Scientist: The target is the pyridoxamine 5'-phosphate oxidase putative domain-containing protein from Winkia: MSIPVPFTSLAQVLKNYNSATLITLREGGFAKVMTVDPILKGGKILVANPRQSIKQNVAANNHVTLLWQPLQRHGWTLIVDGYGTIVADLLEIQMHSGMLHRPRAHGDGPAATVY

The starting antibody Fv is: VH: EVQLVESGGGLVQPGGSLRLSCAASGFTYEFDSNHWVRQSPGKGLEWVARIFILDGDTRYADSVKGRFTISADTSKNTAYLQMNSLRAEDTAIYYCSRWVFDSFELEAYWGQGTLVTVSS VL: DIQMTQSPILLSASVGDRVTITCRASQDIYKGLAWYQQRTNGSPRLLIYSANTLQSGVPSRFSGSRSGTDFTLTISSLQPEDIADYYCQQIFSTPWTFGAGTKVEIK

In silico complex, binder last:
Amino acid sequence: MSIPVPFTSLAQVLKNYNSATLITLREGGFAKVMTVDPILKGGKILVANPRQSIKQNVAANNHVTLLWQPLQRHGWTLIVDGYGTIVADLLEIQMHSGMLHRPRAHGDGPAATVY
Amino acid sequence: EVQLVESGGGLVQPGGSLRLSCAASGFTYEFDSNHWVRQSPGKGLEWVARIFILDGDTRYADSVKGRFTISADTSKNTAYLQMNSLRAEDTAIYYCSRWVFDSFELEAYWGQGTLVTVSS
Amino acid sequence: DIQMTQSPILLSASVGDRVTITCRASQDIYKGLAWYQQRTNGSPRLLIYSANTLQSGVPSRFSGSRSGTDFTLTISSLQPEDIADYYCQQIFSTPWTFGAGTKVEIK
């Protein structure tokens, strides 16, 4: 079950979430997965002071995913795919797509709050 | 107008201490960092340390780790460099630089520099 | 630590000449390179960051490029006010090391 989320709705949707998980791609290996606290500013998503391994992954392959887990049981996972750019100690993410997702088996959970 | 003013340089004996200040005026941004860069005839420009303002995270050059401490007081819009166990090779002009991210553009501001001389 | 090998150390050129300064990083730094200008008795001034992004207020005759670990600062038509020392700095991995610098003078 998936519901599209445009960038213009992202700030409102994020009120129902806490920290995100940032997923970046390692060459020839497992993804790098880390907890981050992204901020929305100027039409982009910002991650402050990323670890060196994150900087290396993003610089080599700019495709990144941000994932916010629901706060309530069987709630919606927010998934944002984007393109990362590293400038010194800042990771800038241009959103490509966003969606709320949950498996059909979680349909007894709370309704989505997207406008 | 944004301005950075360094102070606290001077003459000090080896093993001594100095505290440099970098007072900023004009603005403070959420995603900025404060840097110290020094310049000497023998080594040119050398990055010394930086503090990321949002989370207080610090990084140091290996040559100063354990001896220098960078800090910031956001209420005074001022960064500091505490320099302990000073050595002759620390003699340099110390520049403060503030890196500011505004609308995803990097802007870097520099002070005039303050001279630190470490000599017997 | 990442070493930045900058060349030439000294560059003499005439007004109007195309000037090229190079830096080589000892390992991949991707686009994590900045270029600075420092005039006599002045503080460093950021010209270019992310290898080829021109700082606001910097004349368009300045440009940067990257090929692998080789980086180039170009002044398309040298002006008298461009007499200065120029430095590259990698800003990808701490410590953020500088090149040794290039002095640019008018012959």

All structures and effects here are computed rather than measured, with each effect drawn from a comparison of predicted interfaces.

Numbering sequentially along each chain, the first candidate has F to L at VH position 52, S to T at VL position 50 and S to E at VL position 93. How does it fare?

Colleague: It scores below the start, which remains the parent sequence. In CDR-H2, VH F52 lies against target A48, N49 and D89, and leucine loses A48. VH F31 also slips off target I39, L46 and A48. VL T50 gains packing with target V87 and VL E93 a hydrogen bond to target Q52, but the lost hydrophobic contact may outweigh these.

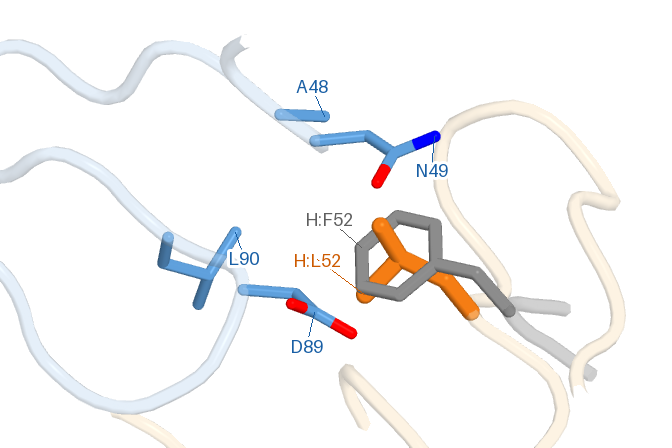
F to L at VH position 52, with the old side chain gray, the new one orange, and target A48, N49, D89 and L90 blue. Each close-up shows one of several predicted models, with close polar atoms joined by dashes; a bond that most other predictions lack is treated as absent in the text.

Scientist: What about L to K at position 54 and F to Y at position 101, both in VH?

Colleague: The predicted effect is positive, and this becomes the parent sequence. VH L54 only grazes target A48, and lysine has no lasting contact. In CDR-H3, VH Y101 keeps the phenylalanine's contact with target L90 but loses V87. The contacts do not explain the gain.

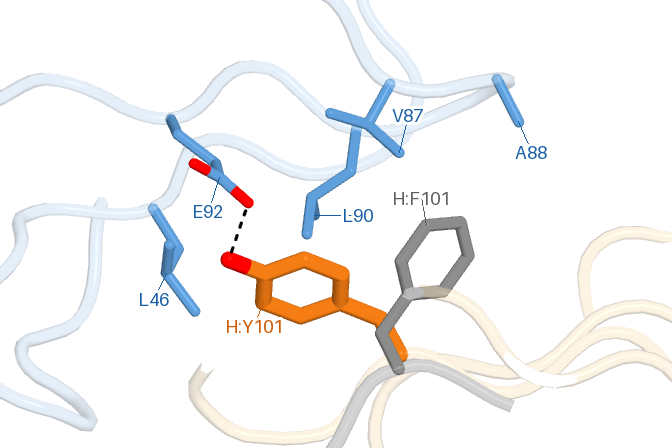
F to Y at VH position 101, beside target L46, V87, A88, L90 and E92.

Scientist: And S to L at position 33 with S to F at position 103, in VH?

Colleague: The calculation disfavors the pair, so neither is kept. In CDR-H1, VH L33 rests against target D89, which serine only brushes, while VH F103 merely skims target G42, much as serine does. A hydrophobic group beside a carboxylate and a largely unused ring could both be costs.

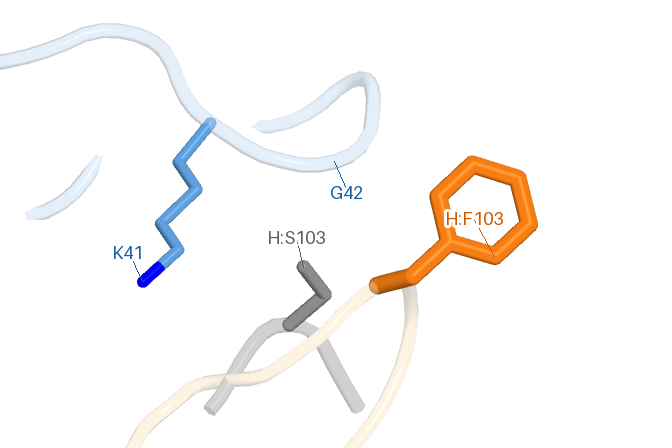
S to F at VH position 103, near target K41 and G42.

Scientist: What follows from E to L at VH position 107, Y to G at VL position 30 and F to I at VL position 92?

Colleague: They are predicted to be deleterious and are dropped. In CDR-L1, glycine gives up most of VL Y30's contact with target A59 and A60. In CDR-L3, VL I92 touches target A59 and I86 but loses the packing against K55 and Q56 and the backbone hydrogen bonds with Q52 and K55. Neither residue at VH 107 engages the target, so removing the rings from this target helix is the likelier cause.

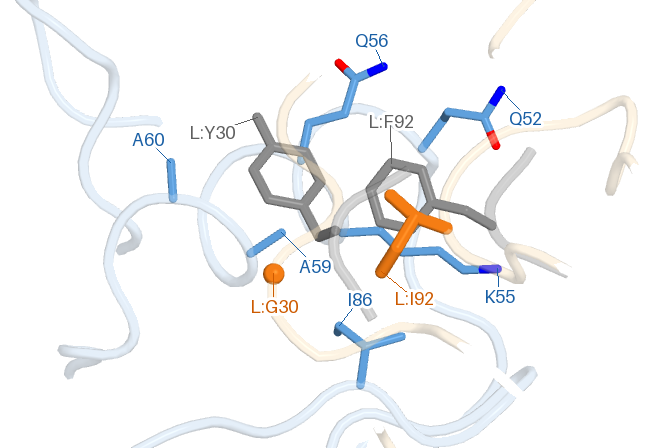
F to I at VL position 92 and Y to G at VL position 30, with target Q52, K55, Q56, A59, A60 and I86.

Scientist: How about F to L at position 31 and D to E at position 55, in VH?

Colleague: The predicted effect is negative, and the parent sequence stands. In CDR-H1, VH L31 keeps target I39, L46 and L90 but loses A48. VH E55 loses the aspartate's hydrogen bond to target N49, perhaps because it is too long. Contacts gained elsewhere apparently do not compensate.

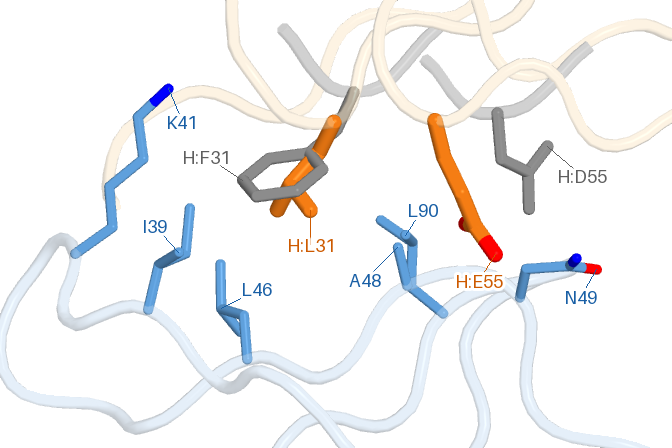
F to L at VH position 31 and D to E at VH position 55, with target I39, L46, A48, N49 and L90.

Scientist: Next, VH has S to P at position 103 and F to D at position 104. What happens?

Colleague: This candidate scores above the parent sequence and takes its place. VH P103 nestles against target K41 and L46, where serine offers little. VH F104 packs only against target G42 in the parent sequence, whereas aspartate forms a salt bridge with target K44 and a backbone hydrogen bond with E92. Together these gains seem to outweigh the nearby like charge of E92.

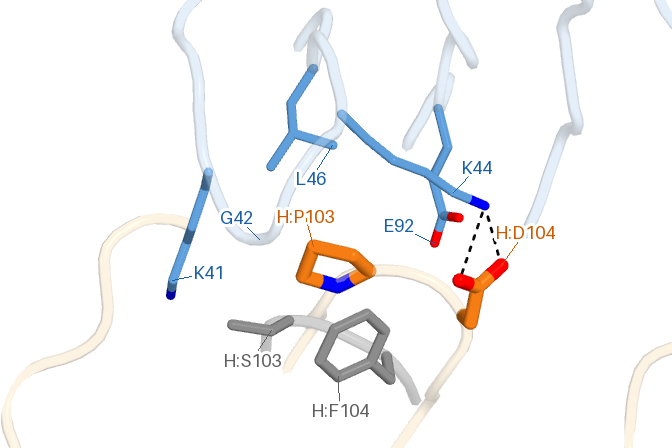
S to P at VH position 103 and F to D at VH position 104, with target K41, G42, K44, L46 and E92.

Scientist: And F to I at VH position 31, P to V at VH position 103 and T to H at VL position 94?

Colleague: The calculation favors them, and all three enter the parent sequence. VL H94 hydrogen bonds to target D89, where threonine has no stable contact. VH I31 holds target I39, L46 and L90 while releasing A48, and VH V103 trades target K41 and L46 for G42 and K44. The new hydrogen bond plausibly helps, though its effect is not isolated.

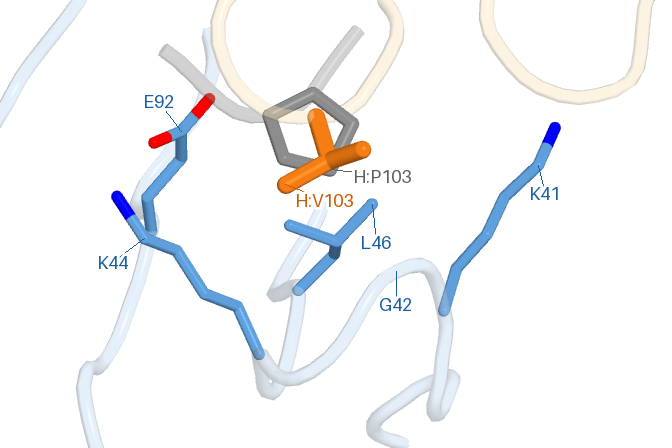
P to V at VH position 103, among target K41, G42, K44, L46 and E92.

Scientist: What do D to E at position 102 and V to P at position 103 do in VH?

Colleague: They are predicted to be neutral, so the parent sequence stays. Either acid at VH 102 forms a salt bridge with target K41. Proline contacts target K41, G42 and L46 in place of valine's G42 and K44, which looks like an even exchange.

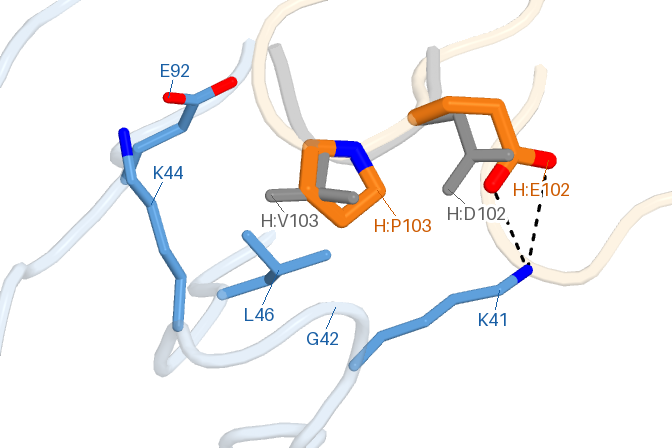
V to P at VH position 103 and D to E at VH position 102, with target K41, G42, K44 and L46.

Scientist: Suppose VH takes W to D at position 99, D to E at position 102 and D to G at position 104?

Colleague: That scores about level with the parent sequence and is not adopted. VH D99 loses the tryptophan's contact with target A88, while VH E102 still pairs with target K41. VH G104 loses the salt bridge to target K44 but retains the backbone hydrogen bond with E92. The lost contacts may be dispensable, or offset as VH K54 meets target I39.

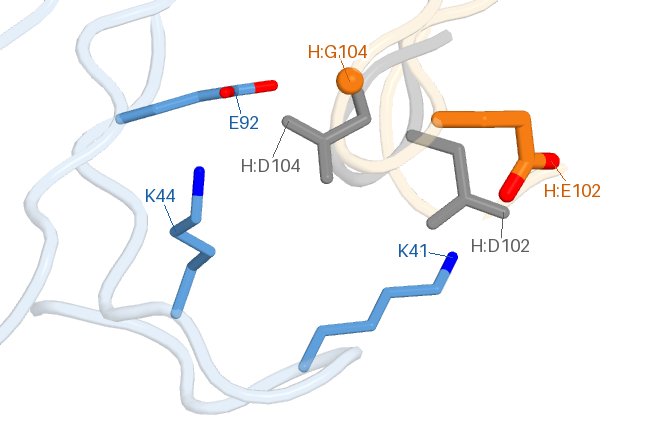
D to E at VH position 102 and D to G at VH position 104, with target K41, K44 and E92.

Scientist: What about R to A at VH position 50 and Y to R at VL position 30?

Colleague: This pair is disfavored by the calculation and set aside. Alanine removes VH R50's salt bridge with target D89 and its hydrogen bond to N49, although VH R59 now bonds to N49. VL R30 retains target A59 but loses the tyrosine's contacts with Q56 and A60, including the hydrogen bond to Q56. Either replacement could be responsible.

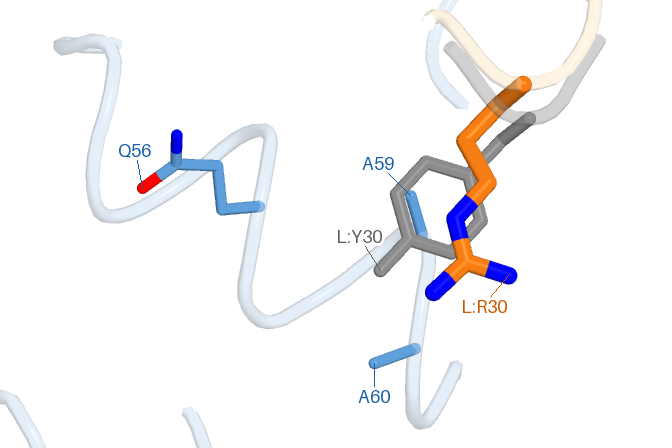
Y to R at VL position 30, beside target Q56, A59 and A60.

Scientist: How does VH respond to R to G at position 50, F to D at position 52 and Y to S at position 101?

Colleague: The predicted effect is strongly negative, and none is retained. VH R50's bonds to target N49 and D89 vanish, and VH D52 touches only N49. VH Y101, in this parent sequence, covers target A88, D89 and L90 and hydrogen bonds to the D89 backbone; serine offers just a backbone hydrogen bond with target K41. Stripping so many partners from D89 probably explains the size of the drop.

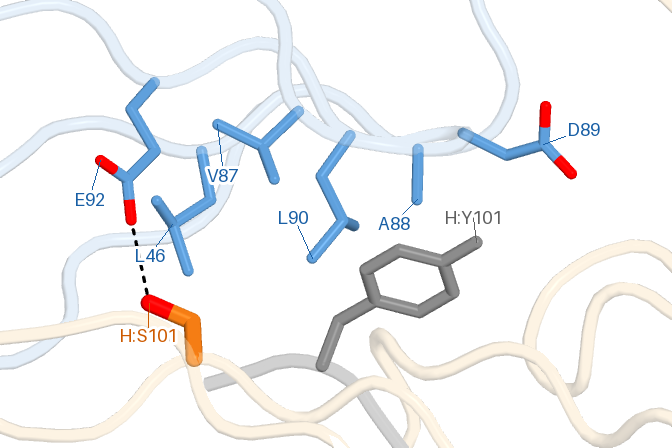
Y to S at VH position 101, with target L46, V87, A88, D89, L90 and E92.

Scientist: And F to V at VH position 52, Y to T at VH position 101 and F to L at VL position 92?

Colleague: The candidate scores far below the parent sequence, which is kept. VH V52 retains only target N49, VH T101 only target L90, and VL L92 only the backbone hydrogen bond with target Q52. VH I31 also leaves target I39 and L46. The smaller side chains seem unable to cover the surface that the rings span.

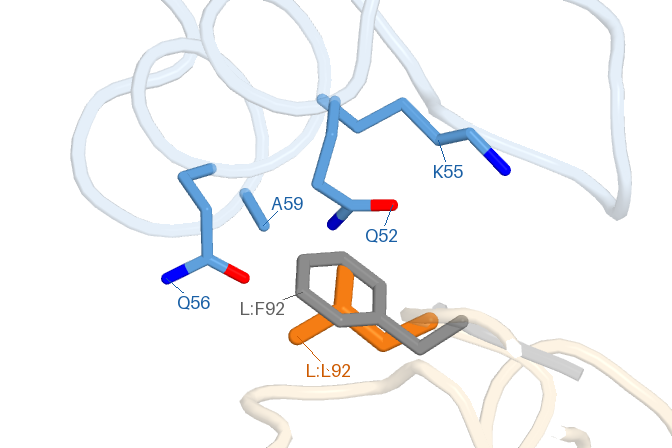
F to L at VL position 92, beside target Q52, K55, Q56 and A59.

Scientist: What comes of F to S at position 52 and V to Q at position 103, in VH?

Colleague: They are predicted to be deleterious and are not carried forward. VH S52 hydrogen bonds to target N49 but gives up the ring's packing, and VH Q103 loses valine's hold on target G42 and K44. VH D57 stops bonding to N49, and VH Y101 shifts its hydrogen bond from target D89 to E92. A new polar contact appears a poor substitute for the lost packing.

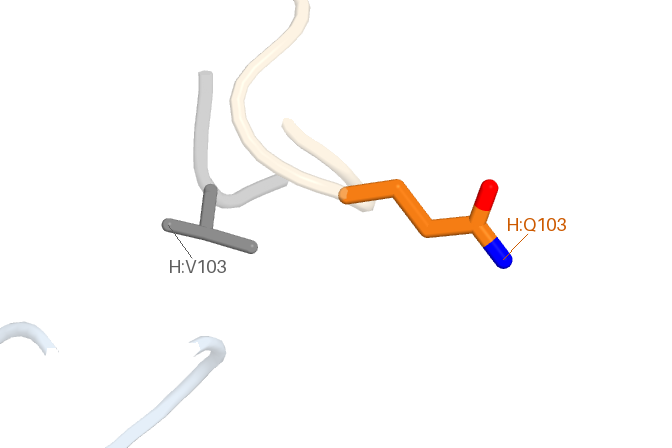
V to Q at VH position 103, with the old binder overlaid on the new pose and no target residue near enough to draw.

Scientist: And V to P at position 103 with A to S at position 108, in VH?

Colleague: The predicted effect is neutral, leaving the parent sequence unchanged. Proline exchanges target G42 and K44 for K41 and L46, and VH 108 has no steady contact either way. VH D104 loses its bonds to target K44 and E92, suggesting these are not essential, though VL F92 gains contact with target I86.

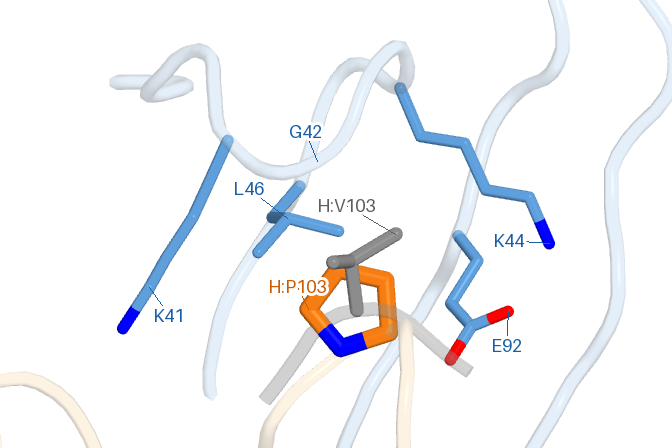
V to P at VH position 103, among target K41, G42, K44, L46 and E92.

Scientist: Which design is best overall?

Colleague: The seventh candidate, which scores far above the start and has a confidently predicted interface. It carries VH I31, K54, Y101, V103 and D104, plus VL H94: VH: EVQLVESGGGLVQPGGSLRLSCAASGFTYEIDSNHWVRQSPGKGLEWVARIFIKDGDTRYADSVKGRFTISADTSKNTAYLQMNSLRAEDTAIYYCSRWVYDVDELEAYWGQGTLVTVSS VL: DIQMTQSPILLSASVGDRVTITCRASQDIYKGLAWYQQRTNGSPRLLIYSANTLQSGVPSRFSGSRSGTDFTLTISSLQPEDIADYYCQQIFSHPWTFGAGTKVEIK

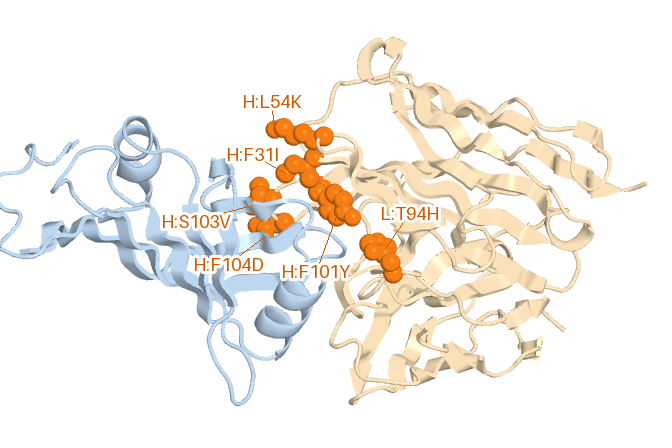
The final complex, with the target pale blue, the binder pale orange and side chains that differ from the start as orange spheres.

Scientist: So what does this target want from a binder?

Colleague: The predictions favor surrounding target N49 and D89 with polar partners and rings: VH R50 for both, VH D55 and D57 for N49, VL H94 for D89, and VH F52 and Y101 for packing. They also favor aromatic VL Y30 and F92 against the target helix spanning Q52 to A60, and a hydrophobic VH 31 on target I39, L46 and L90.

Near target K41 and K44 there is more latitude. Either acid serves at VH 102, valine or proline suits VH 103, and aspartate fits VH 104, though its salt bridge appears optional.

Because the replacements come in groups, individual roles are inferred. Still, the calculations argue against shrinking VH F52, VH Y101 or VL F92, replacing VH R50 or VL Y30, lengthening VH D55, or placing phenylalanine or glutamine at VH 103.